Biochemist: The target is bacterial coenzyme PQQ synthesis protein D (PqqD).

Target sequence: MKNKTKTRKLSANYMDIVFIKNADIQWRVKENGIVEVDMVNKGFFNSIAQKFFHRPRVSHIALDKYGTTLWLALDGTATVNDVLEKMKEAFPEEQDKMLNRVVQFLTTLESWKFISR

Starting nanobody, numbered sequentially along the chain: QVQLVESGGGLVQAGGSLKVSCAASGRTISTYTMAWFRQAPGKEREFVSGIVSDGLTAYADSVKGRFTISRDNTKNTVSLQMDSLKPEDTAVYYCAARSGNIIGFFFPEYFSYWGQGTQVTVSS

Computed backbone of the complex, before any changes:
């Protein structure tokens, strides 16, 4: 018995999507080449103290080397397919799993509102 | 330096729910990225879910919408609530930790500390 209908279904148009970085997200390339992203802490850490201080907490979040390469490939014109091909070129020993990993990371970034379509 | 111990595994019927927990000792995990991985017999260890120190969460596509990761920094624990379980979720579930706020591809080799695992078995 084979289950071939896992949630892996991608529409024919997904690979043509151009994801755009959220302009409100501050980020930089560090000396070691890694992208660092600033995040205003909004999760489950709501408190009365945060409400009264007017100083939101900012977390500095590093992207790993794969996340860095993917983030930098999002130039406002690159499709998902363009991003995938760049990732395969940068990480040739990871090619056979790269599609699933790119899609997973893009979905994660979108859910965090770091990017949008 | 950080010890991780999973608990809460067991046998459950398909469609059921189970919660696994990871207790950390040695150091507080408040500044750590925590993740759950799983390994079924004959398969590579695979990413399930992660949570960075500031509360952002990530999920593998195969579990998204069914699993929920959470952390309790006061209890120094990370938990994974697993709903709508399927036989293909059967695996040993491992808790893993890495110092720092790092996101990206959750490869096992990025994690420095590992628990011994807890078995989850989902019967059809």
């Amino acid at each position: 018995m084979k289950n071939k209908t896992k949630t892996r279904k991608l529409s024919a148009n997904y690979m043509d999507i151009v994801f755009i970085k959220n302009a409100d997200i501050q980020w930089r390339v560090k000396e070691n080449g890694i992208v660092e992203v600033d995040m205003v802490n909004k999760g489950f850490f709501n408190s009365i103290a945060q409400k009264f201080f007017h100083r939101p907490r900012v977390s500095h979040i590093a992207l790993d080397k794969y996340g860095t390469t993917l983030w930098l490939a999002l130039d406002g014109t690159a499709t998902v397919n363009d991003v995938l091909e760049k990732m395969k070129e940068a990480f040739p020993e990871e090619q056979d799993k790269m599609l699933n990993r790119v899609v997973q990371f893009l979905t994660t970034l979108e859910s965090w509102k770091f990017i949008s379509r | 330096q950080v010890q991780l111990v999973e608990s809460g595994g067991g046998l459950v019927q398909a469609g059921g729910s189970l919660k696994v927990s990871c207790a950390a000792s040695g150091r507080t995990i408040s500044t750590y990225t925590m993740a759950w991985f799983r390994q079924a017999p004959g398969k590579e260890r695979e990413f399930v879910s992660g949570i960075v120190s500031d509360g952002l969460t990530a999920y593998a596509d195969s579990v998204k919408g069914r699993f929920t990761i959470s952390r309790d920094n006061t209890k120094n624990t990370v938990s994974l609530q697993m709903d709508s379980l399927k036989p293909e979720d059967t695996a040993v579930y491992y808790c893993a930790a890495r110092s720092g706020n790092i996101i990206g591809f959750f490869f096992p080799e990025y994690f420095s500390y590992w628990g011994q695992g807890t078995q989850v078995t989902v019967s059809s």

Structural biologist: All structures and binding effects here come from computation rather than measurement.

Biochemist: What happens with I102L and I103Q in the binder's CDR3?

Structural biologist: Ile102 rests against the target's Ala62 and Asp64. Ile103 forms backbone hydrogen bonds with both and contacts Ile61, Leu63 and Trp112. The calculation strongly disfavors this candidate and yields no reliable pose. Polar glutamine may suit those hydrophobic neighbors poorly, though neither replacement is isolated.

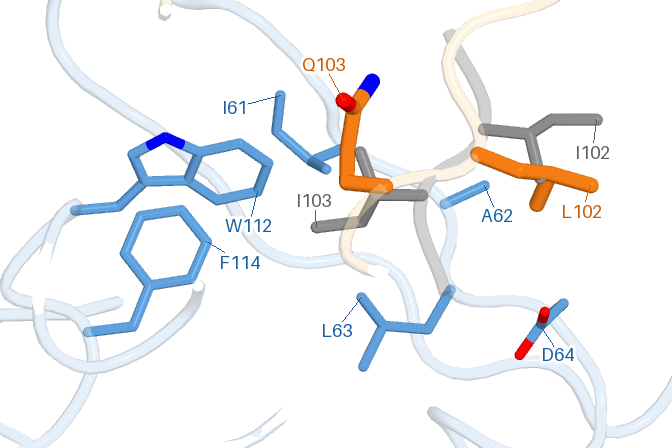
I102L and I103Q, with old side chains gray, new ones orange and target residues, including Ile61, Leu63 and Trp112, blue. Dashes in these pictures mark polar contacts in a single prediction; the text follows the consensus of the predictions, so the two can differ.

Biochemist: What about Y59N, G104D and F105E?

Structural biologist: Tyr59 grazes target Gln104, and Gly104 grazes target Asp64 and Phe105. The binder's own Phe105 hydrogen-bonds through its backbone to Asp64 and sits among target Tyr66, Leu70, Met87, Arg101, Val102 and Phe105. The predicted loss is large, with no dependable placement. New acids beside Asp64 and in a mostly hydrophobic pocket are plausible causes.

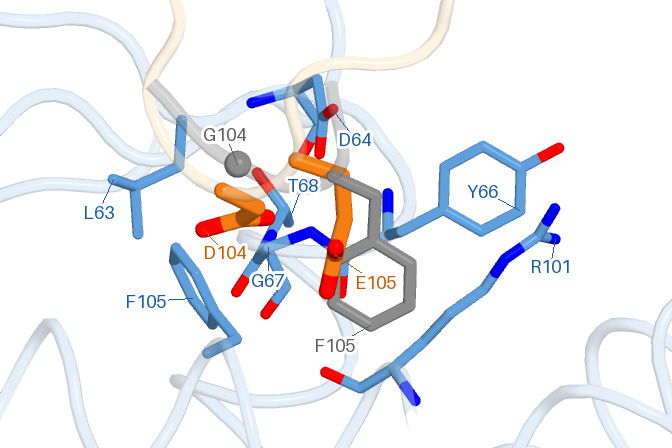
G104D and F105E laid onto the reference pose, near target Asp64, Tyr66 and Phe105.

Biochemist: And D54S with F107Y?

Structural biologist: Asp54, in CDR2, contacts target Met39 and Ser59, while Phe107 in CDR3 lies against target Tyr66 and Arg101. The pair is predicted to be neutral, so the reference stays. Tyr107 keeps those neighbors and hydrogen-bonds to Arg101, but Ser54 only brushes the target, and packing against target Gln104 and Leu70 is lost elsewhere. These changes may cancel.

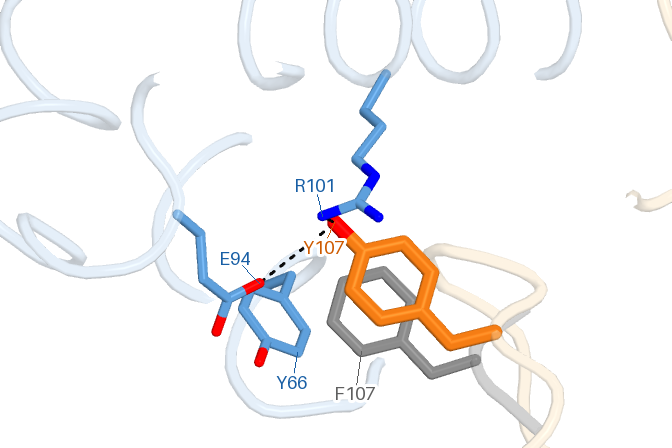
F107Y with target Tyr66, Glu94 and Arg101.

Biochemist: How do N101V, F105V and F107Y fare?

Structural biologist: Asn101 touches target Ile61 and pairs with Ala62's backbone, and both phenylalanines contact target Tyr66 and Arg101. This candidate is predicted to bind far more weakly, and its position is uncertain. Valine may underfill the pocket around binder position 105, but the other replacements could contribute.

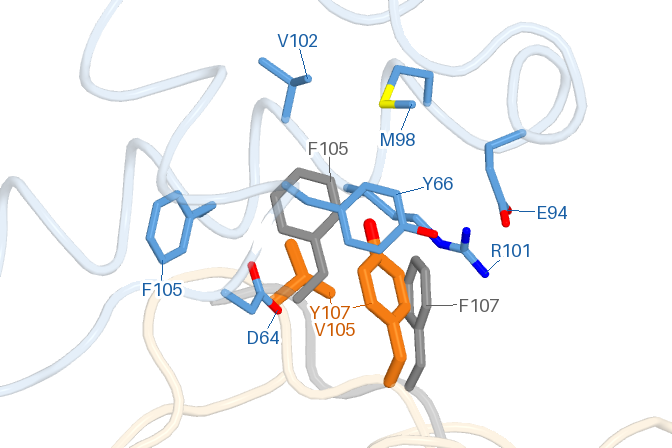
F105V and F107Y laid onto the reference pose, near target Tyr66, Arg101 and Val102.

Biochemist: What do I103R and G104E do?

Structural biologist: Ile103 nestles against target Ile61, Leu63 and Trp112, with Gly104 beside target Asp64. Together the replacements are predicted to impair binding severely, and no convincing complex emerges. Burying arginine and bringing glutamate near an aspartate could both be costly.

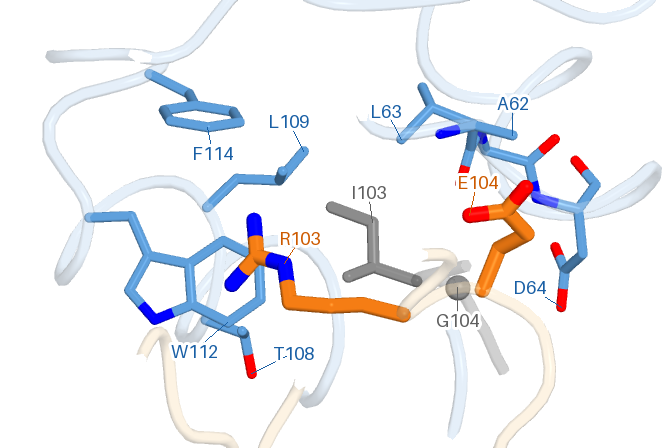
I103R and G104E laid onto the reference pose, near target Leu63, Asp64 and Trp112.

Biochemist: And F105G alone?

Structural biologist: This removes the ring from the target pocket lined by Tyr66, Leu70 and Met87. It is predicted to be deleterious. The binder shifts, and Gly105 only skims target Asp64 and Gln104. Binder Phe106 gains a backbone hydrogen bond to Gln104, but Ile103 loses its bond to Asp64 and Phe107 leaves Tyr66. The ring probably anchors the loop.

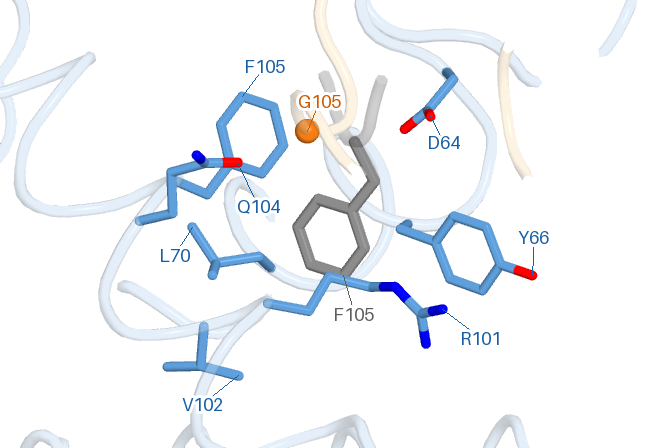
F105G with target Tyr66, Leu70, Arg101 and Phe105.

Biochemist: What about I102V?

Structural biologist: Ile102 leans on target Ala62 and Asp64. Predicted binding is essentially unchanged, and the replacement is not kept. Valine preserves both contacts, suggesting the extra carbon matters little, although the salt bridge from binder Asp61 to target Arg8 disappears.

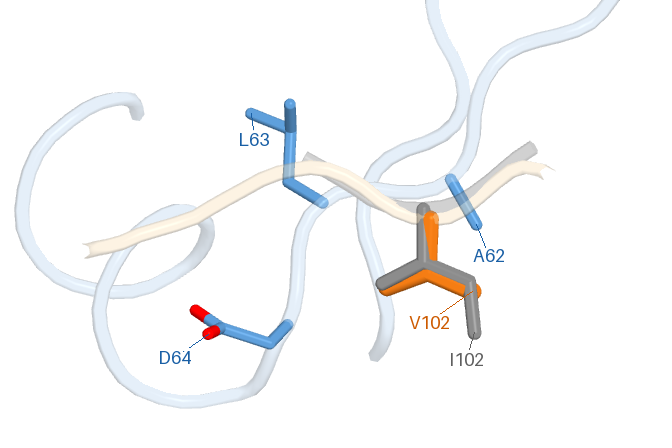
I102V with target Ala62, Leu63 and Asp64.

Biochemist: How does G104Y compare?

Structural biologist: Gly104 makes only light contact with target Asp64 and Phe105. Tyrosine is disfavored by the calculation. It adds no real packing, while binder Phe105 loses its backbone bond to Asp64. In the framework, Glu44 loses its salt bridge to target Lys97, and Phe47 leaves target Gln104. The bulk may disturb how the binder sits.

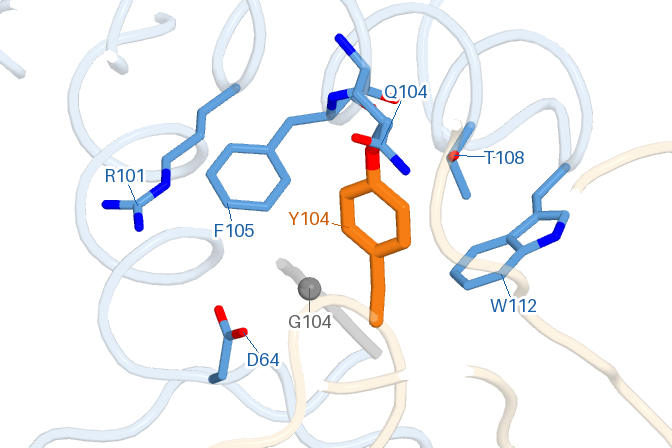
G104Y with target Asp64, Gln104 and Phe105.

Biochemist: And G104M?

Structural biologist: Replacing that same glycine, beside target Asp64 and Phe105, brings a large predicted loss and no trustworthy pose. Methionine is uncharged and flexible, so the loop may need glycine's small size or unusual backbone angles.

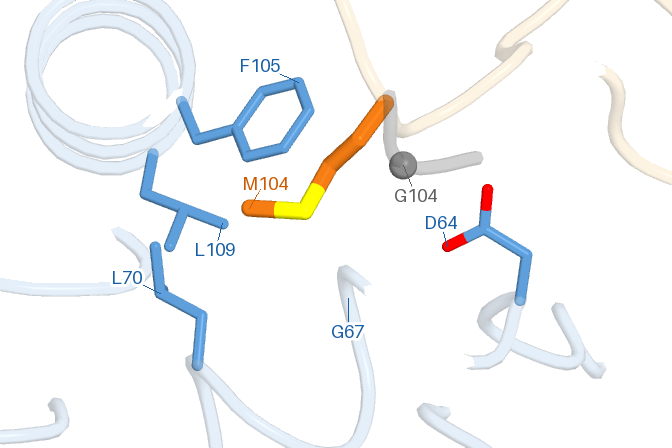
G104M with target Asp64, Leu70 and Phe105.

Biochemist: What comes of N101S, F107Y and Y110D?

Structural biologist: Asn101 contacts target Ile61 and Ala62, Phe107 meets Tyr66 and Arg101, and Tyr110 lies against Asp64 and Tyr66. The candidate is predicted to bind more tightly and becomes the reference. Ser101 keeps asparagine's contacts, and Tyr107 stays on Tyr66 while hydrogen-bonding to target Glu94. That bond may help, but no replacement is isolated, and Asp110 sits near the like-charged Asp64, which does not explain a gain.

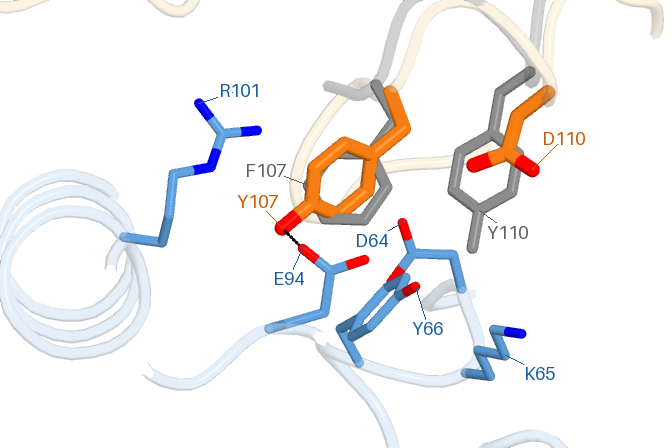
F107Y and Y110D with target Asp64, Tyr66 and Glu94.

Biochemist: What about D54N, T57I and G104L on this reference?

Structural biologist: Asp54 touches target Met39 and hydrogen-bonds to Ser59, Thr57's backbone bonds to target Trp112, and Gly104 still borders target Asp64 and Phe105. The combination is predicted to be highly deleterious, leaving the pose unresolved. Losing glycine is a likely contributor, though the CDR2 replacements may also matter.

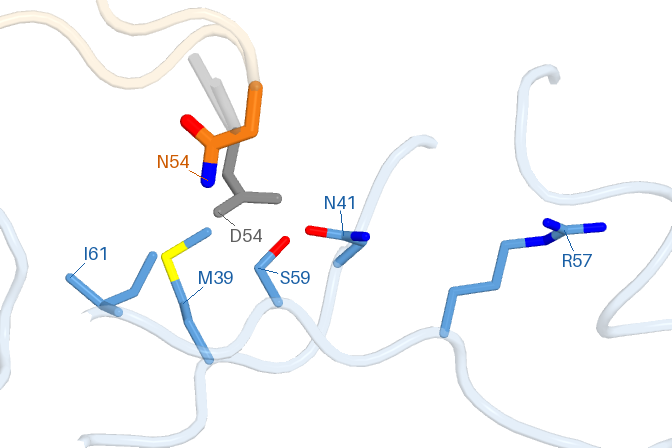
D54N with target Met39, Ser59 and Ile61.

Biochemist: And I103L?

Structural biologist: Ile103 now contacts target Ile61, Leu63, Phe105 and Trp112, with backbone bonds to Ala62 and Asp64. Leucine gives a large predicted gain and is carried forward. It retains those bonds and fits against target Leu63, Phe105 and Thr108. Binder Phe47, Leu56 and Ala58 gain contacts with target Gln104, Ile61 and Thr108, respectively, while some others lapse, including Ser101's with Ile61. Moving the side-chain branch away from the backbone may let the binder settle better.

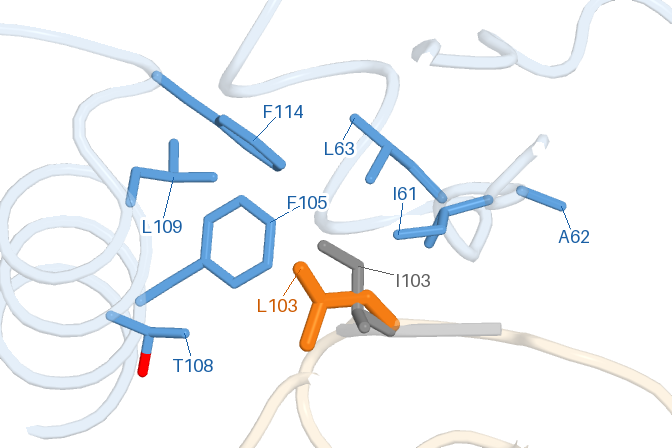
I103L with target Leu63, Phe105 and Thr108.

Biochemist: What does Y59E do?

Structural biologist: Tyr59, in CDR2, just reaches target Gln104 and Thr108. The replacement is predicted to be neutral, and the reference keeps tyrosine. Glu59 merely brushes Gln104, so the position is probably peripheral.

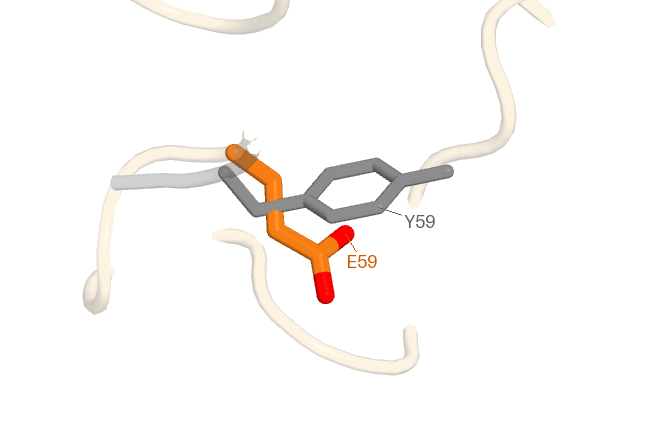
Y59E, with no target residue close enough to be drawn.

Biochemist: How about T57S with G104H?

Structural biologist: Thr57 bonds through its backbone to target Trp112, and Gly104 skims target Asp64 and Phe105. Binding is predicted to be much weaker, with no credible arrangement. Serine could make the same backbone bond, so histidine is the likelier cause, though this pair cannot establish that.

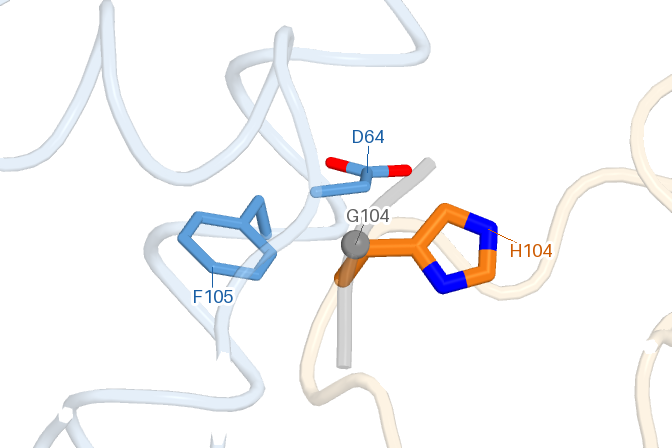
G104H with target Asp64 and Phe105.

Biochemist: And D54S with S101N?

Structural biologist: Asp54 contacts and hydrogen-bonds to target Ser59, while Ser101 pairs with target Ala62's backbone. This candidate is predicted to improve binding and becomes the reference. The restored Asn101 keeps that pairing, touches target Ile61 and hydrogen-bonds to the backbone of His60. Ser54 only grazes target Met39, Ser59 and Ile61. Asparagine's contacts may explain the gain, but serine's share is unknown.

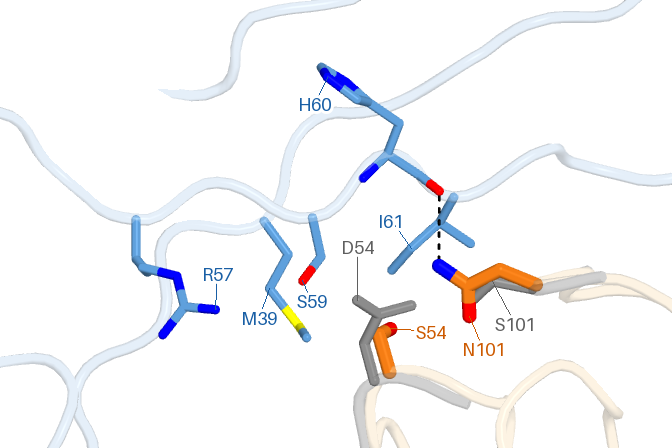
D54S and S101N with target Met39, Ser59, His60 and Ile61.

Biochemist: Which design comes out best overall?

Structural biologist: That last candidate, which carries D54S, I103L, F107Y and Y110D. It has a confidently modelled interface and is predicted to bind far more tightly than the starting nanobody.

Final sequence: QVQLVESGGGLVQAGGSLKVSCAASGRTISTYTMAWFRQAPGKEREFVSGIVSSGLTAYADSVKGRFTISRDNTKNTVSLQMDSLKPEDTAVYYCAARSGNILGFFYPEDFSYWGQGTQVTVSS

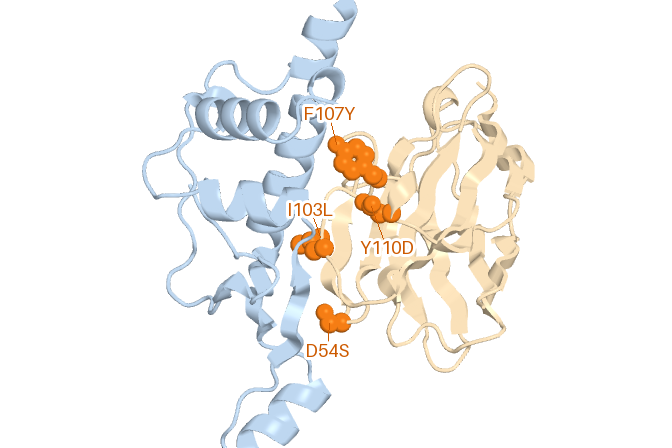
The final complex, with the target pale blue, the binder pale orange and side chains that differ from the start as orange spheres.

Biochemist: What does this target want from a binder?

Structural biologist: The predictions favor a CDR3 that pairs its backbone with target Ala62 and Asp64 and presents hydrophobic side chains on either side of Gly104. Leucine at 103 is the clearest single predicted gain, and phenylalanine at 105 fills the pocket by target Tyr66, Leu70 and Met87. Position 102 accepts isoleucine or valine. Asn101 and Tyr107 offer packing and polar groups, but like Ser54 and Asp110 they are favored only in combinations.

Outside CDR3, Leu56 covers target Met39, Ile61, Trp112 and Phe114, Thr57's backbone bonds to Trp112, and Glu44 pairs with target Lys97. The calculations argue against replacing Gly104 or removing the ring at binder position 105 and, less directly, against polar or charged side chains at 103 and 105.